The starting design was a 93-residue minibinder modelled against a YCII-related protein from Burkholderia.

Target sequence: MQPVRAARTRDARRHIERPLCYKDWLTGARCAGDIQGPFMYVIDIHYNASLERIDDALERHRAYLQPLFDRGIFIAAGPKVPREGGVILAARIDRDELDAILETDPFVTEGLATYRVTEFRITRAAQGFNVPALP

Starting binder sequence: MEEFIEKEIDELFEKYFGKKGLPKGFDEKAIKNYMRFLFKKAKKRMKDVSDEKLEKERIKRYAEYHLVMLFRDHLSEDAKKALEKLKEELKKQ

Computed backbone of the complex, before any changes:
């Protein structure tokens, strides 16, 4: 893991080295200077099983979602119309960590669904829609 | 390092889920695989540190912090105690 440049807070260097706040780096919070703006993910869930099998696992799936909603990683979720799968909107997480968390979903571990993740950058949002940057 | 990670996964798992049980929607294998991901991510993101003891401490802090934050509501007071302890240890860095 190489997040820290041979960085000191000294400014004798003339390249665009950014000081790392070790506490913020370790906890996942960010120092100032990241200019790419907020990202969101669209998680497209495809059912590979009958709706009866999906319904049998639905309470476990919803329980799995709850801590992710509580942390603000998942923002909204629901079945597609028609009900051929589901959609989850996510933010505030690195893509590799999102992929790792999705592997813990009962729909995935029980072989009921697969999913695709699309990352997009938010450049416009309606009033009242907030996706804060990662901490 | 592999042996350290597997040992710490088992210890953290027992510490946080042994008495309280698993959070709903997560089985033991899933949680341990997620913990393994956290340790490996921390190691990849760690600057090369000549002090092996310090390296291991930082990797454990990273994994424990993120595990506890994800399951904060399930762990309740255990999470609060763990986060307070981690904050104190970070002040020593």
């Amino acid at each position: 893991m190489q997040p820290v440049r041979a960085a000191r807070t000294r400014d004798a260097r003339r390249h665009i080295e950014r000081p790392l706040c070790y506490k913020d780096w370790l906890t996942g919070a960010r120092c100032a200077g990241d200019i790419q703006g907020p990202f969101m993910y669209v998680i497209d869930i495809h059912y590979n099983a009958s709706l009866e099998r999906i319904d049998d696992a639905l309470e476990r799936h919803r329980a799995y979602l709850q801590p992710l909603f509580d942390r603000g990683i998942f923002i909204a979720a629901g079945p597609k119309v028609p009900r051929e799968g589901g959609v989850i909107l996510a933010a505030r997480i690195d893509r590799d960590e999102l992929d790792a968390i999705l592997e813990t979903d009962p729909f995935v571990t029980e072989g009921l669904a697969t999913y695709r993740v699309t990352e997009f950058r938010i450049t416009r949002a309606a009033q009242g829609f907030n996706v804060p940057a990662l901490p | 390092m592999e042996e350290f990670i597997e040992k710490e996964i088992d210890e953290l798992f027992e510490k946080y889920f042994g008495k309280k049980g698993l959070p709903k929607g997560f089985d033991e294998k899933a949680i341990k695989n997620y913990m393994r991901f956290l340790f490996k991510k921390a190691k990849k993101r760690m600057k090369d540190v000549s002090d092996e003891k310090l390296e291991k401490e930082r990797i454990k802090r990273y994994a424990e912090y993120h595990l506890v934050m994800l399951f904060r509501d399930h762990l309740s007071e255990d999470a609060k105690k763990a986060l307070e302890k981690l904050k104190e240890e970070l002040k020593k860095q």

The binder lay across a mostly helical surface. Its loop residue Phe26 rested on the target's Tyr64, Pro67 and Thr104. Its helix 2 ran past the target's Thr104, Ile101 and the acidic Glu97, Asp96 and Asp94 to reach Trp25, while its helix 3 touched the target's Leu26, Thr27 and Leu68.

All structures, and all judgments of whether binding rose, fell or held steady, came from computation rather than measurement. Each variant was compared with the parent sequence, meaning the best design up to that point.

## Variant 1: K15R+R45Y+M46H+Y62I

In binder helix 2, Arg45 and Met46 lay against the target's Trp25, with Arg45 also forming a salt bridge to Asp94. Tyr62 in helix 3 touched the target's Leu26, and Lys15 in helix 1 had no stable contact. The variant's affinity was estimated to be higher than the starting design's, and it became the parent sequence.

The binder shifted. Tyr45 met the target's Leu20, His46 hydrogen-bonded to its Tyr22, and Ile62 touched its Trp25 and Leu26, while Arg15 stayed unengaged. Binder Leu38, Lys41 and His66 also gathered around Trp25, although His66 lost a backbone hydrogen bond. Fuller coverage of this hydrophobic patch probably helped, but no mutation could be credited alone.

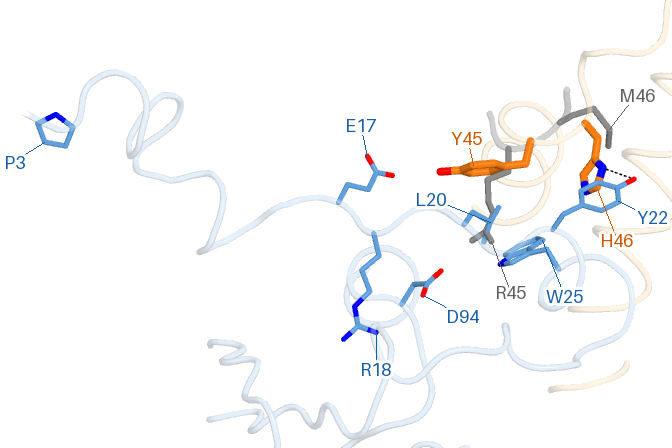
R45Y and M46H near the target's Leu20, Tyr22, Trp25 and Asp94, with old side chains gray, new ones orange and target residues blue. Each close-up shows one of several predicted models, with close polar atoms joined by dashes; some don't hold up in repeat predictions, and the text doesn't count them.

## Variant 2: Y34V

Tyr34 in binder helix 2 hydrogen-bonded to the target's Glu97 and leaned on Ala100 and Ile101. Calculations indicated that Y34V strongly disfavored complex formation, and it was dropped. No reliable binding arrangement emerged. Valine lacks both the ring and the hydroxyl, so it presumably could replace neither the packing nor the hydrogen bond.

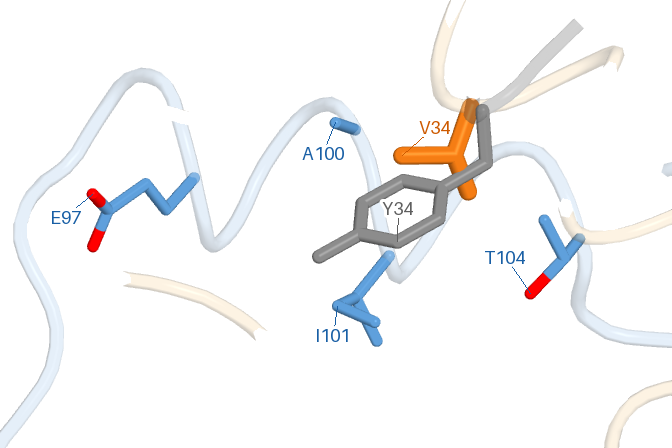
Y34V beside the target's Glu97, Ala100 and Ile101.

## Variant 3: K24L

Lys24, in the binder's loop, rested against the target's Ala63. Introducing K24L brought a predicted decline in binding, so the parent sequence stayed. Leu24 touched both Ala63 and Glu59, and binder His66 gained contact with the target's Leu26. These additions did not explain the decline, though leucine may be a poorer neighbor than lysine for an acidic residue.

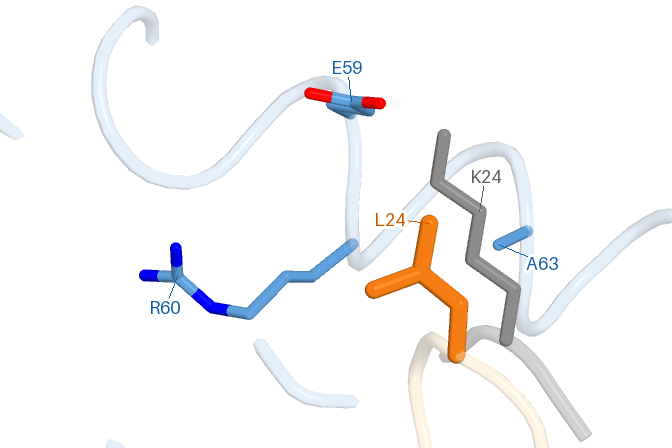
K24L near the target's Glu59, Arg60 and Ala63.

## Variant 4: G25F+A30V+Y45R+L90I

The binder's loop residue Gly25 skimmed the target around Ala63, Tyr64 and Pro106. Binder Ala30, Tyr45 and Leu90 touched the target's Thr104, Leu20 and Leu26, respectively. The mutant was expected to bind far less avidly than the parent sequence and was discarded. It could not be placed with confidence. Enlarging two small residues near the target may have caused crowding, but the effects were inseparable here.

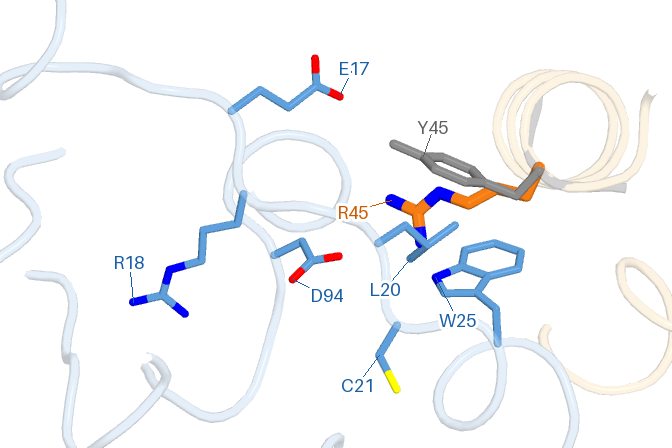
Y45R, overlaid on the parent's pose, near the target's Leu20, Trp25 and Asp94.

## Variant 5: F37I

Phe37 in binder helix 2 covered the target's Asp96, Glu97 and Ala100. Following F37I, the modelled complex showed severely impaired binding, and the mutation was not kept. The docking became uncertain. Hydrophobicity alone was apparently insufficient: a flat ring can lie across alanine and the carbon stems of acidic side chains, which branched isoleucine may cover poorly.

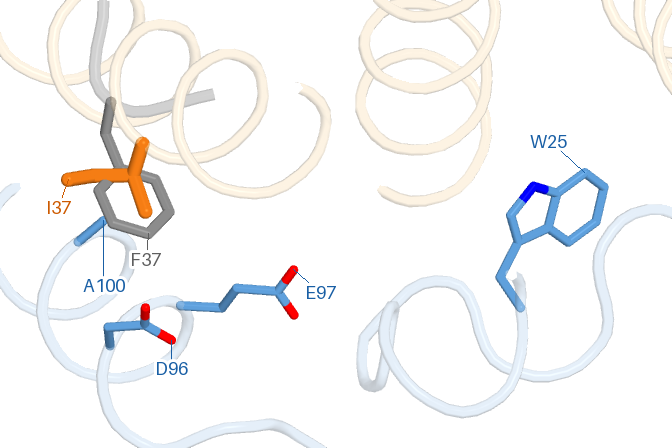
F37I facing the target's Asp96, Glu97 and Ala100.

## Variant 6: F26Y+V68L

Binder Phe26 sat against the target's Tyr64, Pro67 and Thr104, whereas Val68 in helix 3 had no lasting target contact. The variant's estimated affinity exceeded that of the parent sequence, and both mutations were carried forward.

Tyr26 retained the ring's contacts and added a hydrogen bond to the backbone of the target's Tyr64. Binder Leu70 also reached Pro67, while Leu68 stayed off the interface. Adding a polar bond without sacrificing packing was the likeliest explanation, although V68L may have contributed indirectly.

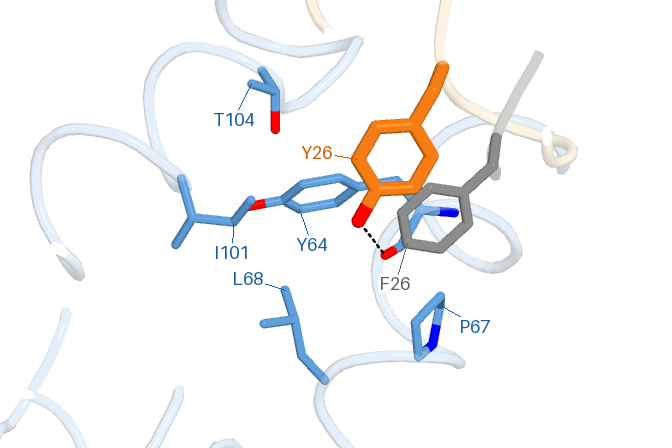
F26Y among the target's Tyr64, Pro67 and Thr104.

## Variant 7: L38E+K44I+Y45Q+R58Q

In binder helix 2, Leu38 grazed the target's Trp25 and Glu97, Lys44 formed a salt bridge with Glu17, and Tyr45 lay on Tyr22. Binder Arg58 had no steady partner. Calculations indicated that this combination heavily disfavored binding, and it was set aside. No dependable pose resulted. Plausible costs included a negative charge near Glu97, the lost salt bridge and the missing aromatic ring.

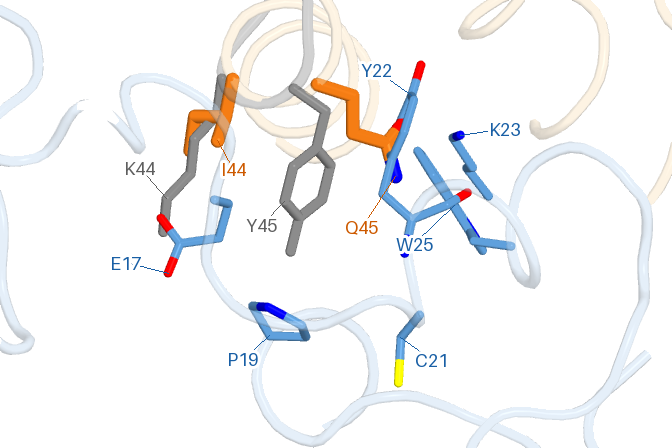
Y45Q and K44I, overlaid on the parent's pose, near the target's Glu17, Tyr22 and Trp25.

## Variant 8: K24R+K44Q+H66Q+L70Y

In binder helix 3, His66 packed against and hydrogen-bonded to the target's Trp25, and Leu70 touched Pro67 and Leu68. Binder Lys24 brushed the target's Ala63 and Tyr64, while Lys44 paired with Glu17. These mutations produced a steep predicted decline in binding and were rejected. The binder's placement was unresolved, perhaps because several contacts were disturbed at once.

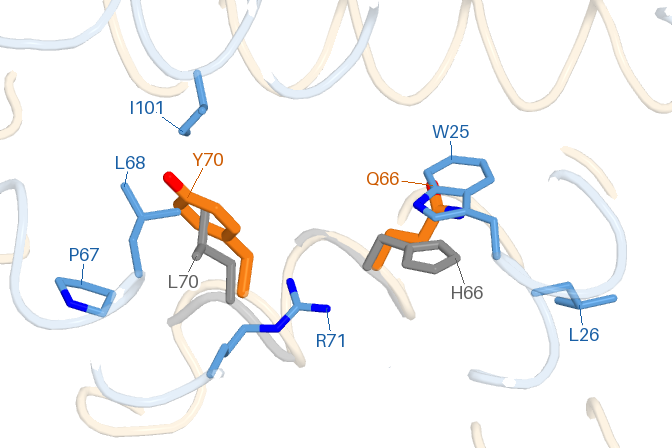
L70Y and H66Q, overlaid on the parent's pose, near the target's Trp25, Pro67 and Leu68.

## Variant 9: K40R

Lys40 in binder helix 2 made no persistent contact with the target. The K40R mutant was expected to bind about as well as the parent sequence, which was retained. Arg40 found no partner either, so exchanging one positive side chain for another probably left the interface undisturbed.

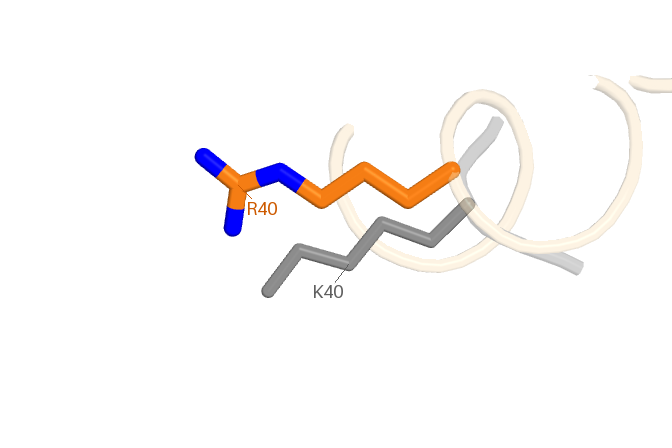
K40R, with no target residue near enough to be drawn.

## Variant 10: A30E+F37V

In binder helix 2, Ala30 abutted the target's Thr104, and Phe37 spanned Asp96, Glu97 and Ala100. Following A30E+F37V, predicted binding was badly impaired, and neither mutation was kept. The model gave no trustworthy arrangement. Valine probably shared isoleucine's shortcomings at position 37, and glutamate may have been too large for position 30.

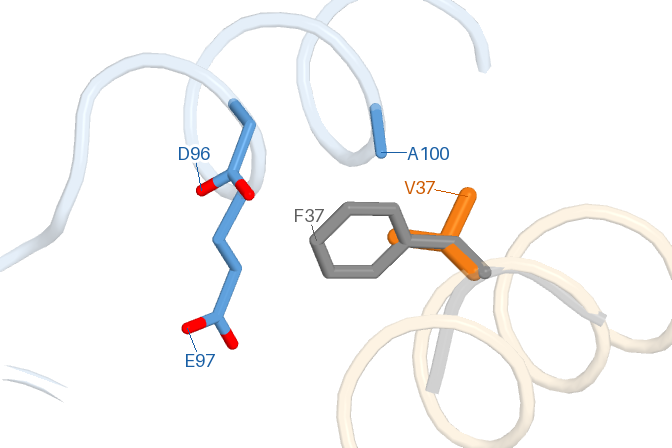
F37V, overlaid on the parent's pose, opposite the target's Asp96, Glu97 and Ala100.

## Variant 11: M69E

Met69 in binder helix 3 made only glancing contact with the target's Arg71. The M69E variant's affinity was estimated to be higher, making it the new parent sequence. Glu69 likewise only grazed Arg71, so direct contacts did not account for the gain. Attraction between opposite charges, which can act without a fixed salt bridge, was one possible reason.

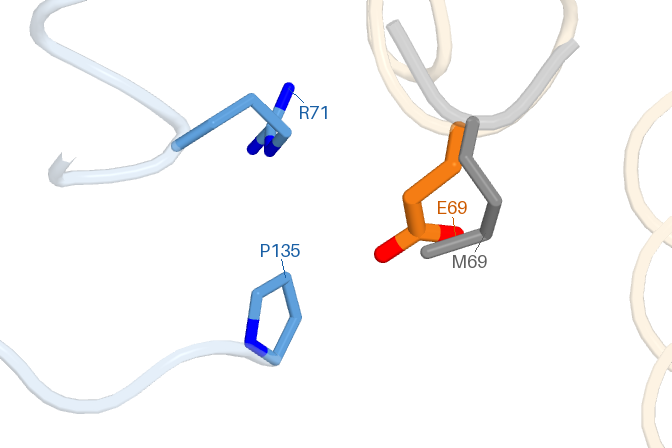
M69E near the target's Arg71 and Pro135.

## Variant 12: Y45R

Binder Tyr45 now lay against the target's Leu20, Tyr22 and Trp25. Calculations indicated that restoring the original arginine strongly disfavored complex formation, so tyrosine stayed. Arg45 held no stable contact, the binder moved, and its Ala42 left Trp25. This isolated reversal suggested that the tyrosine ring mattered in this sequence, probably by covering a hydrophobic patch less suited to a flexible, charged chain.

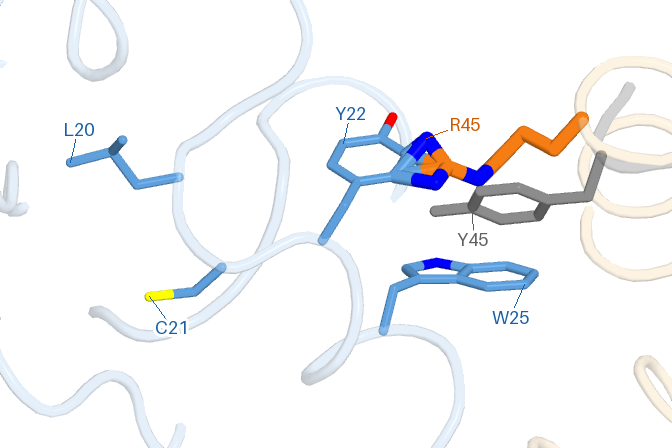
Y45R beside the target's Leu20, Tyr22 and Trp25.

## Variant 13: K24T+Y45W+H66F+L90I

Binder Tyr45 touched the target's Leu20, Tyr22 and Trp25, and His66 also met Trp25. Binder Lys24 lightly touched the target's Ala63 and Tyr64, as Leu90 did its Leu26. Introducing these mutations gave a large predicted drop in binding, and the parent sequence stood.

Trp45 moved onto the target's Cys21 and Tyr22, Phe66 onto Tyr22 and Thr24 onto Ala63, while Ile90 made no steady contact. Binder Glu69 replaced Asp73 in a salt bridge to the target's Arg71. Despite new contacts elsewhere, binder positions 42, 45 and 66 all lost Trp25, a likely source of the decline.

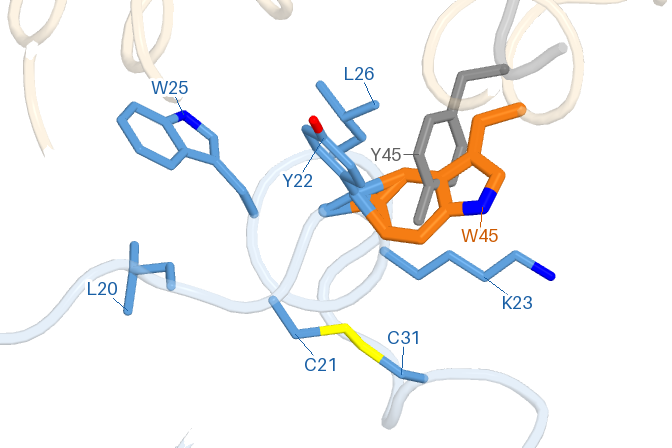
Y45W near the target's Leu20, Cys21, Tyr22 and Trp25.

## Variant 14: F37Y+L38T+A42I+Y65S

Binder Phe37 covered the target's Asp96, Glu97 and Ala100, Leu38 and Ala42 adjoined its Trp25, and Tyr65 brushed its Leu26. The mutant was predicted to bind much less avidly than the parent sequence and was not pursued. Its position on the target was uncertain. Altered packing around Trp25 may have contributed, so the result did not establish whether tyrosine alone would be tolerated at position 37.

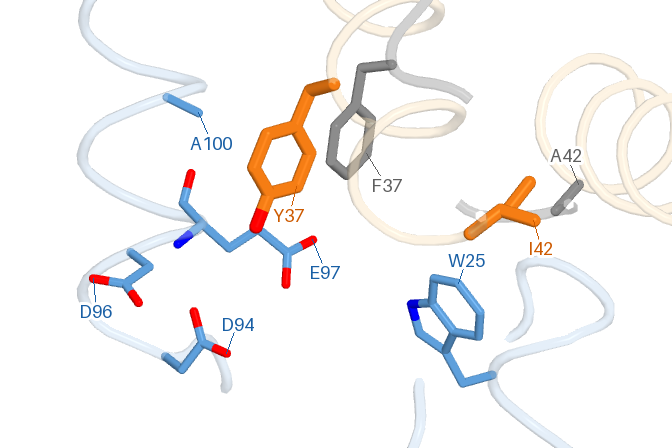
F37Y and A42I, overlaid on the parent's pose, near the target's Trp25, Asp96, Glu97 and Ala100.

## Variant 15: G25K+D73S

Binder Gly25 hovered by the target's Arg60, Ala63, Tyr64, Thr104 and Pro106. Asp73 in helix 3 formed a salt bridge with the target's Arg71 but also lay near its like-charged Asp70. Following G25K+D73S, the computed complex showed greatly weakened binding, and the pair was dropped.

Lys25 only skimmed Ala63 and Pro106, and Ser73 had no steady partner. The binder shifted, pulling its Tyr26 off the target's Tyr64 and Pro67. A side chain at position 25 may have displaced the loop, though the lost salt bridge could also have mattered.

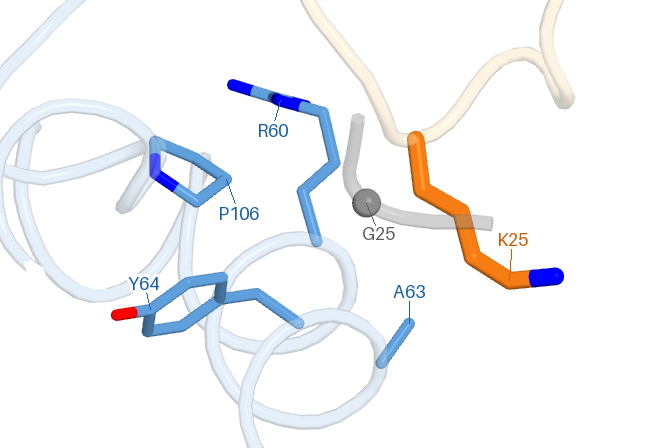
G25K near the target's Arg60, Ala63, Tyr64 and Pro106.

## Variant 16: A30V

Binder Ala30 sat against the target's Thr104. The A30V variant's affinity was estimated to be far below that of the parent sequence, so alanine remained. Val30 touched the target's Thr109 instead, and the binder slid. Its loop formed new hydrogen bonds to Thr109 and the Thr104 backbone, but Tyr26 lost Tyr64 and Pro67. There was apparently little room beyond alanine's methyl group.

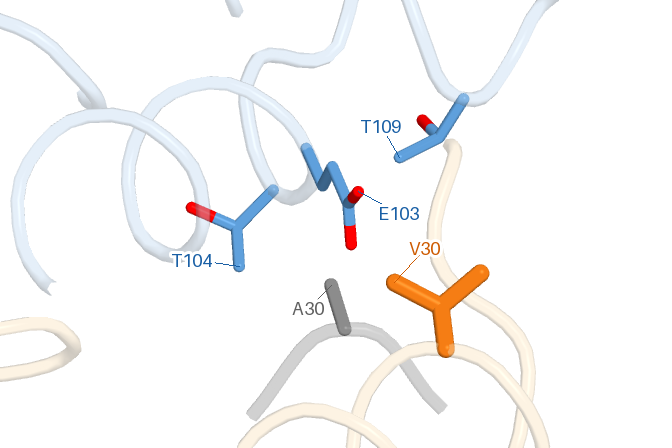
A30V near the target's Glu103, Thr104 and Thr109.

## Variant 17: A42W

Ala42 in binder helix 2 touched the target's Trp25. Calculations indicated that A42W sharply disfavored complex formation, and it was rejected. Trp42 still touched Trp25, but the binder was displaced. Its Lys41 left Trp25 and gained a salt bridge to Glu97, while its distant Tyr26 lost Pro67. The bulky ring probably acted as a wedge between closely fitted surfaces.

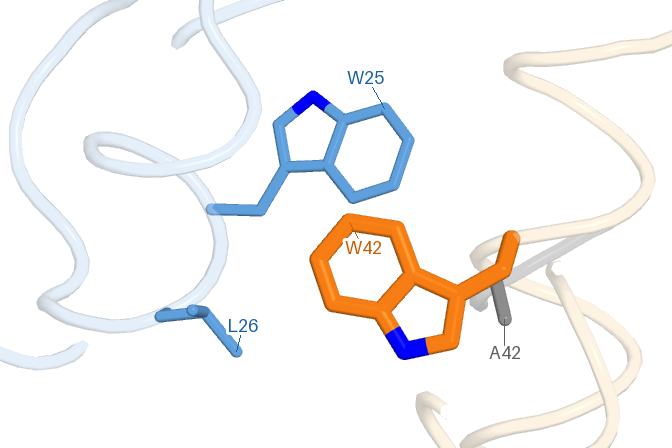
A42W beside the target's Trp25 and Leu26, with the parent binder overlaid on the variant's pose.

## Variant 18: A30T+L70V

Binder Ala30 met the target's Thr104, and binder Leu70 met the target's Leu68. Introducing A30T+L70V caused a large predicted loss of binding, leaving the parent sequence unchanged. No convincing pose was found. Threonine branches like valine and may have crowded position 30 similarly, while the shorter Val70 may have fallen short of Leu68.

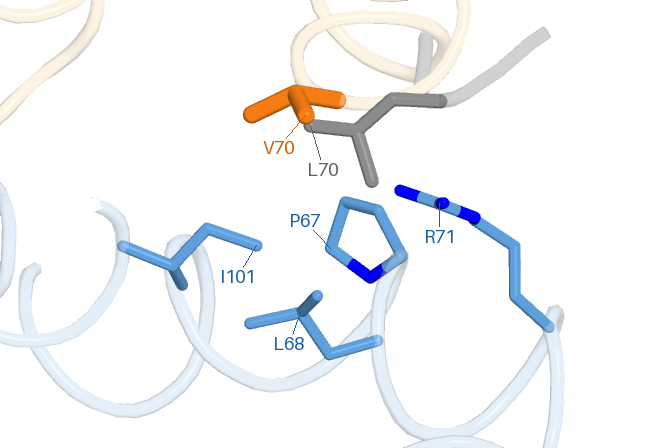
L70V near the target's Pro67, Leu68 and Ile101.

## What the predictions favored

The best design was variant 11, carrying K15R+F26Y+R45Y+M46H+Y62I+V68L+M69E. Its interface was modelled with confidence, and it was predicted to bind far better than the starting design.

Final binder sequence: MEEFIEKEIDELFERYFGKKGLPKGYDEKAIKNYMRFLFKKAKKYHKDVSDEKLEKERIKRIAEYHLLELFRDHLSEDAKKALEKLKEELKKQ

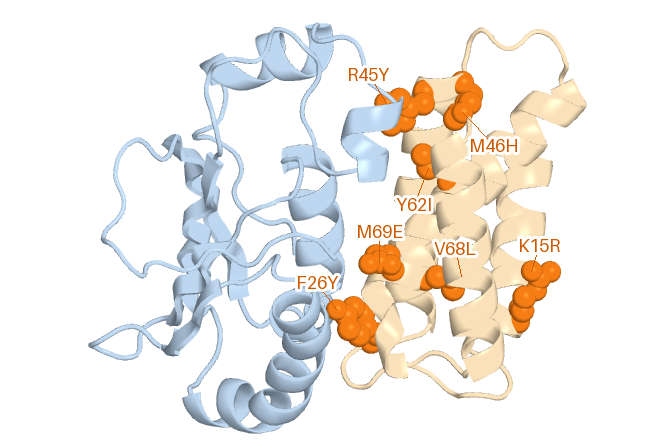
The whole final complex, with the target pale blue, the binder pale orange and side chains that differ from the start as orange spheres.

The predictions favored close coverage of the target's Trp25 by binder Leu38, Lys41, Ala42, Ile62 and His66, with Tyr45 extending across Leu20 and Tyr22 and His46 alongside. Along helix 2, they favored aromatic side chains: Tyr34 to touch the target's Ile101 and hydrogen-bond to Glu97, and Phe37 to cover Asp96, Glu97 and Ala100. Binder Lys41 supplied a positive charge for the target's Asp94 and Asp96.

In the loop, the preferred residue at binder position 26 was tyrosine, which packed on the target's Tyr64, Pro67 and Thr104 while hydrogen-bonding to the Tyr64 backbone. In helix 3, Leu70 provided a hydrophobic partner for the target's Leu68, and acidic residues at 69 and 73 appeared to suit its Arg71.

The predictions argued against enlarging binder Ala30 or Ala42, and probably Gly25, although that position was never changed alone. They also disfavored branched aliphatic residues at 34 and 37, arginine at 45 and leucine at 24. New contacts generally failed to compensate when they came with the loss of packing on the target's Trp25 or of binder Tyr26's hold on Tyr64 and Pro67.